Client: What am I starting from, and how does it sit?

Consultant: The target is a cyclodeaminase/cyclohydrolase domain-containing protein from Petrotogaceae: MYKNMSFKEILNEISSTDPAPAGGTVTALVGALASALGYMVANYTISNGNDKDYENTLEVALENLIDIKEKLMEYAEESSKYVERIENIKEGEDKDKSLTAAAVFSFNIAKTCYSILKNCFTIYKYGNPVLKPEAKITCYLAWAALNSAIISVEANLEKINKTEEKENLLNDTIEFKNEADSLLKELKEEIKN

The binder is a nanobody: QVQLVESGGGLVQPGGSLRLSCVASGFTISDYHMNWFRQAPGKEREFVAGVRWKTGNTYYADSVKGRFTVSRDDAKNTVYLQMNSLKPEDTGVYYCKRLEAKTIDTLWGQGTQVTVSS

A model of the two together, with the target as the first chain:
């Protein structure tokens, strides 16, 4: 759907009075933009590179970032399904099942954005120096998308009645947030220079 | 018809070997980046190994360096993944991927299951 729309059309739909596309779609699209920019840094460096010592590391980052972009575009398309499912719950249907599925989906977006952050070390450290600003932008956009995805996880979990699955996912989210905060600290120290 | 078809997966014991094949139809594989990815249950899809378009240079994820070898046979229009010293953590569905260097368009195969267990 979004693959066939102009960027203007996407923005107009997000701005509409319709409940979808919503925050999950926007989050995934921001992540996809971050990954595309990170890919460009790696691709430019390899295509114009004199740095054969890091070529394998940059090629791996390149392949990861284009795959992440593809996944996030798929998530952007899929996100409205979870919103529609929750809104169209019929009497007697298990709302907690739909909310749990939406939380897990948002958590997958967060993990995918975390993968962008991991690749930010490579593109910043080994990327062409001319493109250090683009590597920094990639990092900040990926961090913004990651935090936005976590907001969606927490919002869905908050609405769920107490279950063992809810408690496990809450614990996983806390551990993930701590891990992501540690990675960001390391990135900020690296990028500062 | 443009497609990628993987084969060669199966059940193998730790320390064993498998050779995966990815047969391409409808295009010439040397014109594209050709990659292997894998996905274990409940985990993110991850890059394994690839062959750069034109040059045929190979590159590997750290987790498989020294154990896996990717190769390209242009005459058979096929990409291979030789997997040696297999570990349980190598278990997953292995996908062949084509990446167009200029347009960034991707094409995926359907995958082949690799299971490493006692």
């Amino acid at each position: 759907m979004y693959k066939n729309m102009s960027f203007k059309e996407i923005l107009n739909e997000i701005s509409s009075t319709d409940p979808a596309p919503a925050g999950g779609t926007v989050t995934a699209l921001v992540g996809a933009l971050a990954s595309a920019l990170g890919y460009m840094v790696a691709n430019y460096t390899i295509s114009n590179g004199n740095d054969k010592d890091y070529e394998n590391t940059l090629e791996v980052a390149l392949e990861n970032l284009i795959d992440i972009k593809e996944k996030l575009m798929e998530y952007a398309e899929e996100s409205s399904k979870y919103v529609e499912r929750i809104e169209n719950i019929k009497e007697g249907e298990d709302k907690d099942k739909s909310l749990t599925a939406a939380a897990v989906f948002s958590f997958n977006i967060a993990k995918t954005c975390y993968s962008i952050l991991k690749n930010c070390f490579t593109i910043y450290k080994y990327g062409n120096p001319v493109l250090k600003p683009e590597a920094k932008i990639t990092c900040y956009l990926a961090w913004a998308a990651l935090n936005s995805a976590i907001i969606s996880v927490e919002a869905n979990l908050e609405k769920i009645n107490k279950t063992e699955e809810k408690e496990n996912l809450l614990n996983d989210t806390i551990e993930f947030k701590n891990e992501a905060d540690s990675l960001l600290k390391e990135l900020k120290e690296e990028i500062k220079n | 018809q443009v497609q990628l078809v993987e084969s060669g997966g199966g059940l193998v014991q730790p320390g064993g070997s498998l050779r995966l094949s990815c047969v391409a139809s409808g295009f010439t594989i040397s014109d594209y980046h050709m990659n292997w990815f894998r996905q274990a249950p409940g985990k993110e899809r991850e890059f394994v190994a690839g062959v750069r378009w034109k040059t045929g240079n190979t590159y590997y994820a750290d987790s498989v360096k020294g154990r896996f070898t990717v190769s390209r046979d242009d005459a058979k229009n096929t990409v291979y993944l030789q997997m040696n010293s297999l570990k349980p953590e190598d278990t997953g569905v292995y996908y062949c991927k084509r990446l167009e260097a200029k347009t960034i368009d991707t094409l995926w195969g359907q995958g082949t299951q690799v299971t490493v267990s006692s």

Numbering runs sequentially along each chain. The structures and outcomes here are computed predictions of the interface, not measurements. The nanobody lays framework and CDR residues along an acidic target helix. Its Arg52, Lys97 and Arg45 form salt bridges with the target's Glu59, Glu63 and Asp67, respectively. Each mutant is compared with the template, meaning the best design so far.

Client: Binder Arg52 pairs with target Glu59, while binder Tyr59 lies against Asn56, Glu59 and Glu63, hydrogen-bonding to the last. I can only fund improvements. Does serine in place of Arg52, with histidine in place of Tyr59, qualify?

Consultant: It doesn't; predicted binding falls sharply. No reliable pose emerges, and either replacement could be responsible.

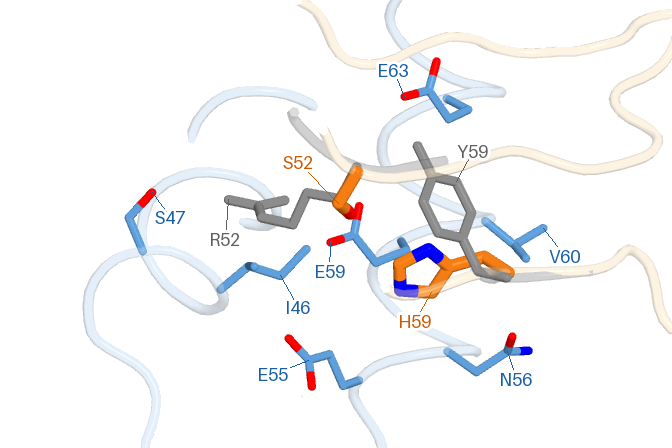
Binder Ser52 and His59 overlaid on the template's pose near target Asn56, Glu59 and Glu63, with old side chains gray, new ones orange and target residues blue. The close-ups each come from a single predicted structure, whose polar contacts are dashed; a bond that most other predictions lack is treated as absent in the text.

Client: Binder Asn35 touches and hydrogen-bonds to target Glu63. Does glycine in its place strengthen the hold?

Consultant: Yes, predicted binding strengthens. Gly35 makes no lasting contact, and binder Glu44 loses a hydrogen bond to target Thr112, so the contacts don't explain the gain. This becomes the template.

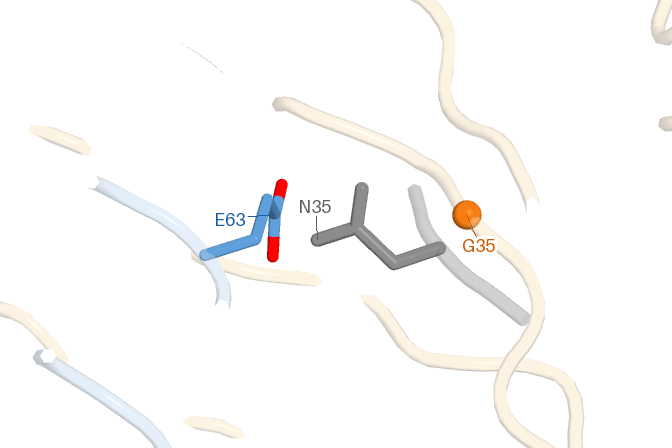
Glycine in place of binder Asn35, beside target Glu63.

Client: Binder Thr106 hydrogen-bonds to target Glu70. Does glycine there, with arginine in place of Tyr59 over the helix, disrupt association?

Consultant: Yes, severely, in the prediction. The binder finds no dependable placement, and I can't apportion the blame.

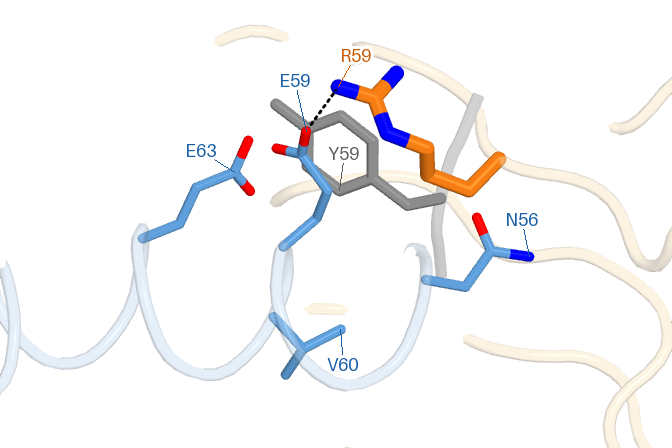
Arginine in place of binder Tyr59, near target Asn56, Glu59 and Glu63.

Client: Binder Arg52 and Tyr59 both rest on target Glu59. Would leucine in place of each mature affinity?

Consultant: No, predicted affinity erodes badly, with no trustworthy pose. Leucine offers neither charge nor a ring, and either loss might matter.

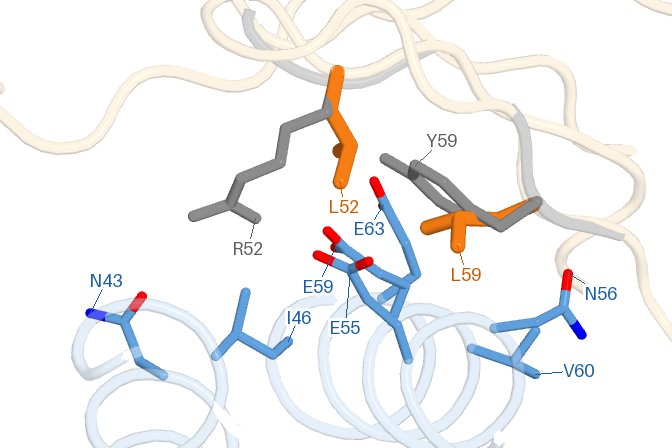
Binder Leu52 and Leu59 overlaid on the template's pose near target Glu59 and Glu63.

Client: Is glutamate in place of binder Arg52, target Glu59's salt-bridge partner, worth my budget?

Consultant: It isn't; predicted binding drops steeply, and the pose becomes uncertain. An attraction has probably turned into repulsion between acids.

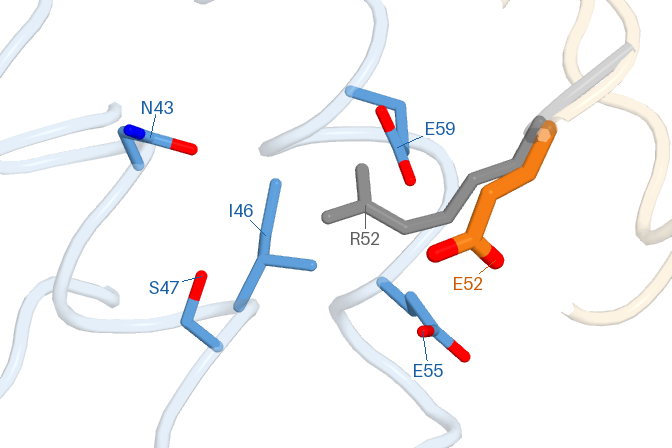
Glutamate in place of binder Arg52, overlaid on the template's pose near target Glu55 and Glu59.

Client: Does asparagine alone in place of binder Tyr59, which spans target Asn56, Glu59 and Glu63, tighten the grip?

Consultant: No, modelled binding gets far weaker, without a convincing pose. A small amide probably cannot cover the same surface.

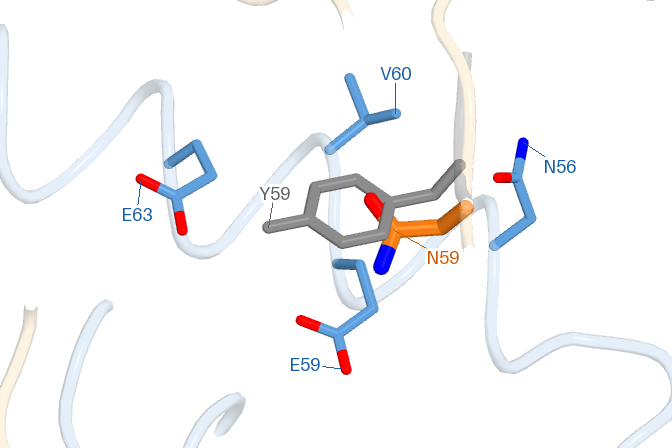
Asparagine in place of binder Tyr59, near target Asn56, Glu59 and Glu63.

Client: Binder Leu99 leans on target Ile66. Does valine there, with phenylalanine in place of Tyr59 and its hydrogen bond to Glu63, disrupt association?

Consultant: No, predicted association is essentially unaffected, so the template stays. Phe59 keeps the packing without the hydrogen bond, and Val99 only grazes Ile66. The ring seems to matter more than the hydroxyl.

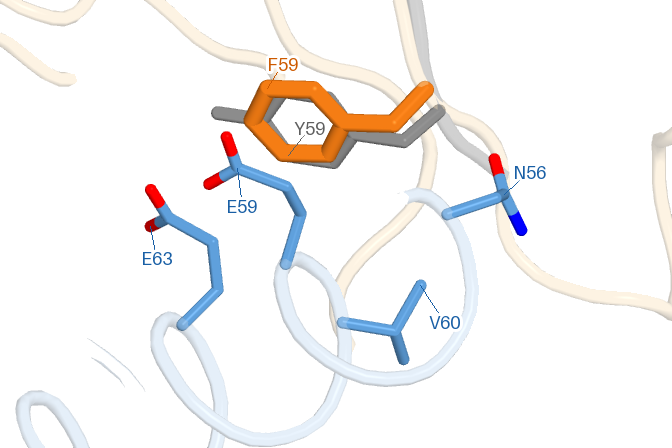
Phenylalanine in place of binder Tyr59, near target Asn56, Glu59 and Glu63.

Client: Binder Ile104 nestles against target Tyr39 and Ile66. Would arginine in its place be affinity-maturing?

Consultant: No, it erodes predicted affinity. Arg104 keeps Tyr39 but leaves Ile66, although binder Thr106 gains packing on Glu70. A long, positive side chain may be awkward near the target's Lys69.

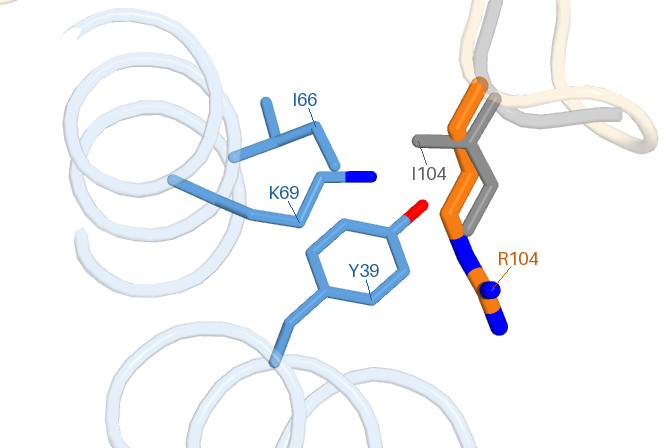
Arginine in place of binder Ile104, near target Tyr39, Ile66 and Lys69.

Client: Does glutamine in place of binder Tyr59, on that Asn56-to-Glu63 stretch of target, earn funding?

Consultant: It doesn't; computed binding falls a long way, and no clear pose remains. Even a longer amide apparently cannot substitute for the ring.

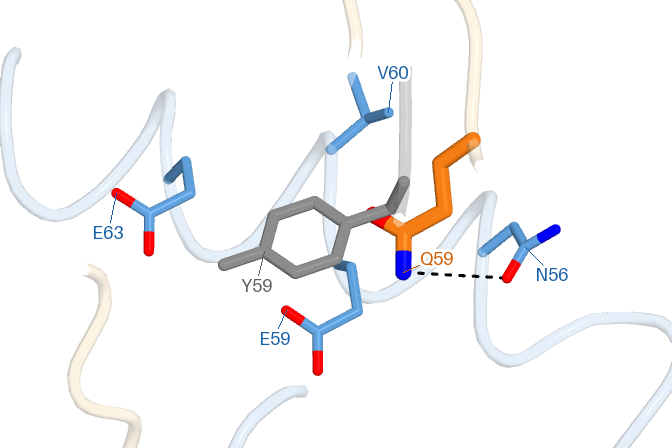
Glutamine in place of binder Tyr59, near target Asn56, Glu59 and Glu63.

Client: Binder Leu99 contacts target Ile66, while binder Ala101 has no regular partner. Does asparagine in place of Leu99, with valine in place of Ala101, strengthen binding?

Consultant: Yes, by prediction it does, and both enter the template. Asn99 brushes Glu63 and Ile66, Val101 makes no lasting contact, and binder Arg45 gains packing on Asp67. That gives no clear explanation, and neither replacement can take sole credit.

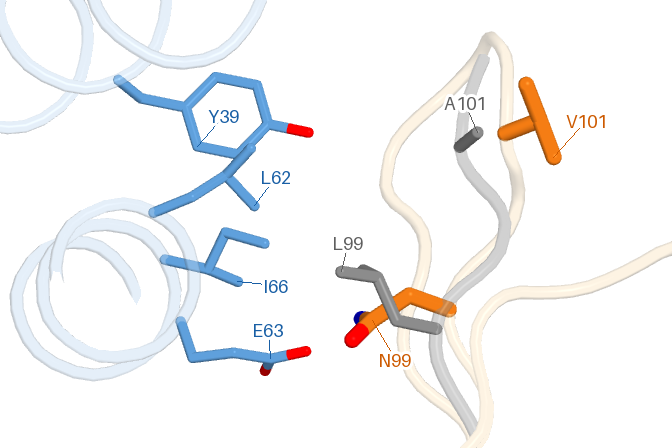
Binder Asn99 and Val101 in place of leucine and alanine, near target Tyr39, Glu63 and Ile66.

Client: Binder Lys97 and Tyr59 both engage target Glu63. Does glutamate in place of Lys97, with arginine in place of Tyr59, disrupt association?

Consultant: Yes, predicted association is badly disrupted, leaving no credible pose. Glu97 could repel Glu63, but losing the ring might suffice.

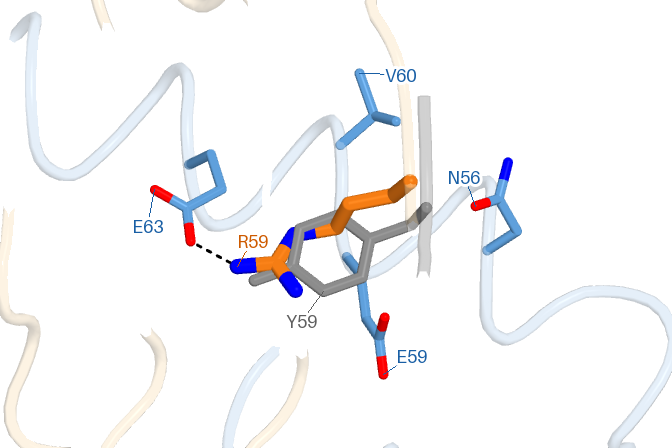
Arginine in place of binder Tyr59, near target Asn56, Glu59 and Glu63.

Client: Binder Thr106 touches and hydrogen-bonds to target Glu70. Would histidine in its place mature affinity?

Consultant: No, expected affinity erodes greatly. His106 lies against Ile66 and Glu70 without that bond. Binder Asn99 gains a hydrogen bond to Glu63, but Lys97 loses its salt bridge and Ile104 leaves Tyr39. The added bulk may displace CDR3.

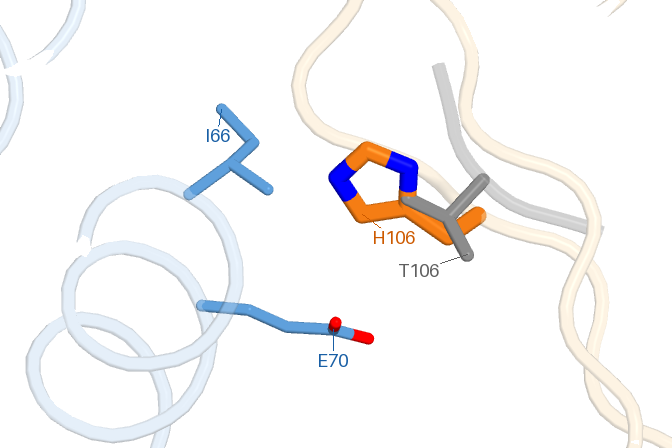
Histidine in place of binder Thr106, beside target Ile66 and Glu70.

Client: Binder Asn57 only skims target Glu55. Does proline in its place qualify for my budget?

Consultant: It doesn't; predicted binding goes down. Pro57 skims Glu55 too, while binder Arg45 loses packing on Lys71. Proline may strain CDR2, though the local contacts reveal little.

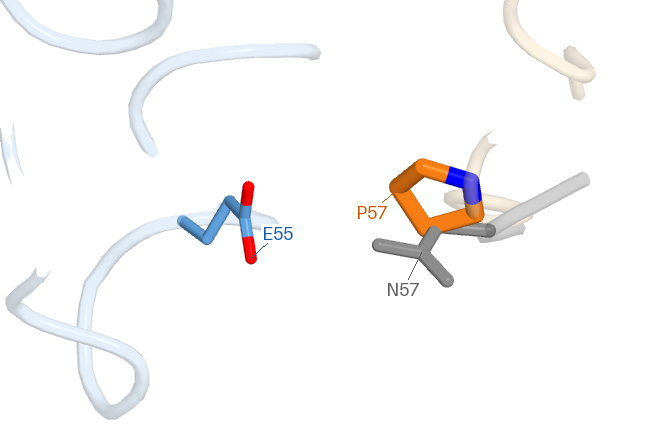
Proline in place of binder Asn57, near target Glu55.

Client: Does proline in place of binder Arg52, which pairs with target Glu59, plus arginine in place of Ile104, against Tyr39 and Ile66, strengthen the hold?

Consultant: No, predicted binding is much weaker. Arg104 keeps both neighbours and hydrogen-bonds to Tyr39, but Pro52 loses touch with the target. The missing salt bridge is a likely contributor, though arginine at 104 also hurts alone.

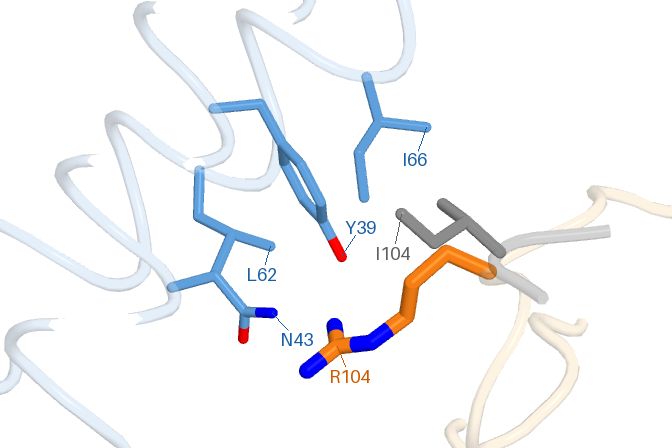
Arginine in place of binder Ile104, near target Tyr39 and Ile66.

Client: Binder Asn99 lightly touches target Glu63 and Ile66, and binder Thr106 bonds to Glu70. Does leucine in place of Asn99, with serine in place of Thr106, disrupt association?

Consultant: No, modelled association is about the same, and the template stands. Leu99 rests on Ile66, and Ser106 keeps the hydrogen bond, suggesting a small hydroxyl side chain suffices. Binder His33 and Val101 gain hydrogen bonds without net benefit.

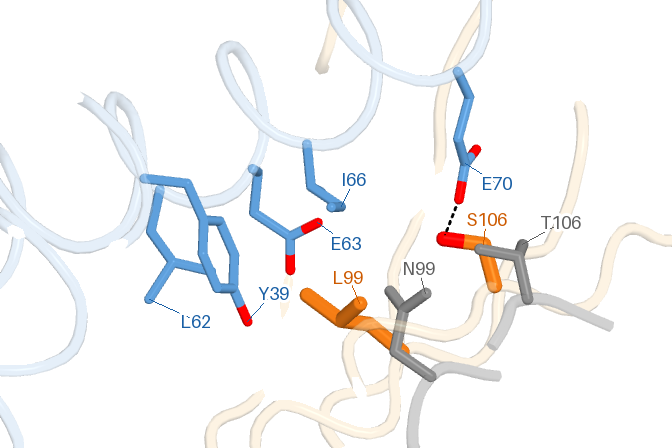
Binder Leu99 and Ser106 in place of asparagine and threonine, near target Ile66 and Glu70.

Client: Would proline in place of binder Arg52 and phenylalanine in place of Thr106, the partners of target Glu59 and Glu70, be affinity-maturing?

Consultant: No, predicted affinity erodes heavily, and the pose is unresolved. Neither new side chain can donate a hydrogen bond to those acids, so both are suspects.

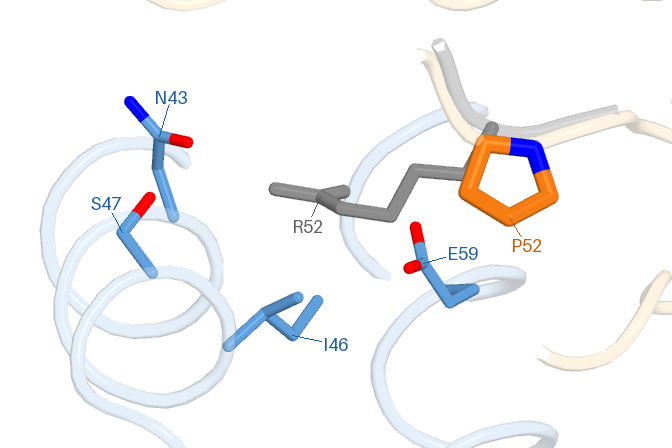
Proline in place of binder Arg52, near target Ile46 and Glu59.

Client: Is glycine in place of binder Ile104, which sits on target Tyr39 and Ile66, worth funding?

Consultant: It is; predicted binding goes up, making this the template. Gly104 only grazes Tyr39, Ile66 and Lys69. Binder His33 now touches and hydrogen-bonds to Glu59, and Val101's backbone bonds to Tyr39, while Arg45 and Arg52 lose some packing. Less bulk may let CDR3 settle, but similar bonds appear in the Leu99/Ser106 mutant without a gain.

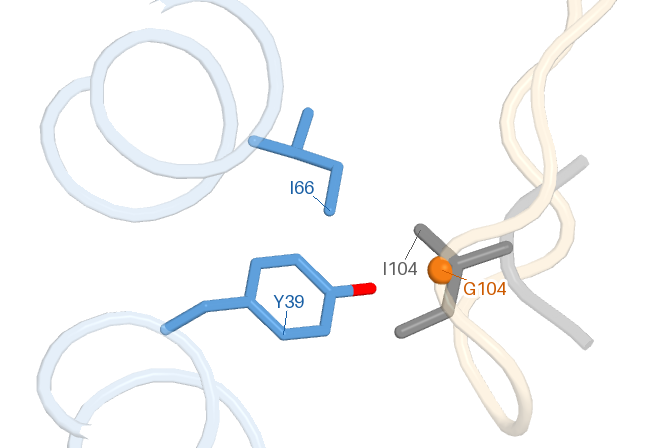
Glycine in place of binder Ile104, near target Tyr39 and Ile66.

Client: Binder Thr58 makes marginal contact with target Asn56. Does valine in its place strengthen binding?

Consultant: No, predicted binding stays roughly level, so the template is unchanged. Val58 is just as peripheral, which probably explains it.

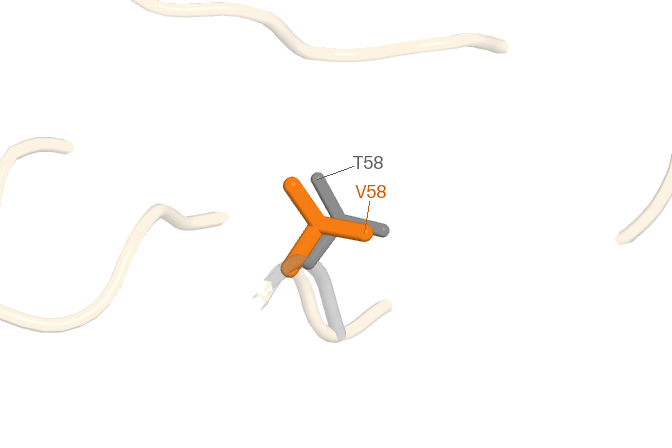
Valine in place of binder Thr58, with no target residue close enough to draw.

Client: Which design is best overall?

Consultant: The one carrying Gly35, Asn99, Val101 and Gly104. It has a confidently modelled interface and is predicted to bind far better than the start: QVQLVESGGGLVQPGGSLRLSCVASGFTISDYHMGWFRQAPGKEREFVAGVRWKTGNTYYADSVKGRFTVSRDDAKNTVYLQMNSLKPEDTGVYYCKRNEVKTGDTLWGQGTQVTVSS

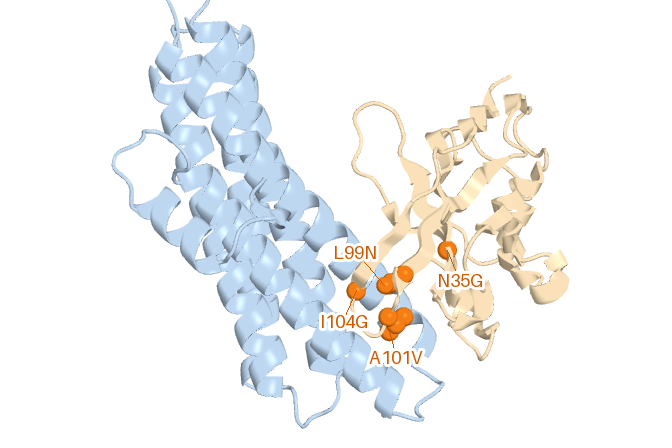
The final complex, with target pale blue, binder pale orange and side chains that differ from the start as orange spheres.

Client: So what does this target want?

Consultant: The predictions favor positive charges along its acidic helix: binder Arg52 at Glu59, Lys97 at Glu63, and Arg45 at Asp67 and Glu70. They favor tyrosine, or apparently phenylalanine, at binder position 59, and threonine, or apparently serine, at 106 to bond with Glu70. Binder Phe37, Phe47, Glu44, Tyr60 and Trp108 add framework contacts, though they, like Arg45, are never varied.

Glycine is favored at 35 and 104, despite giving up direct contacts. Asn99 and Val101 help as a pair, and Val101's backbone ends up bonded to target Tyr39 and Asn43. The predictions argue against removing Arg52's charge or the six-membered ring at 59, and against bulk at 106, arginine at 104 and proline at 57.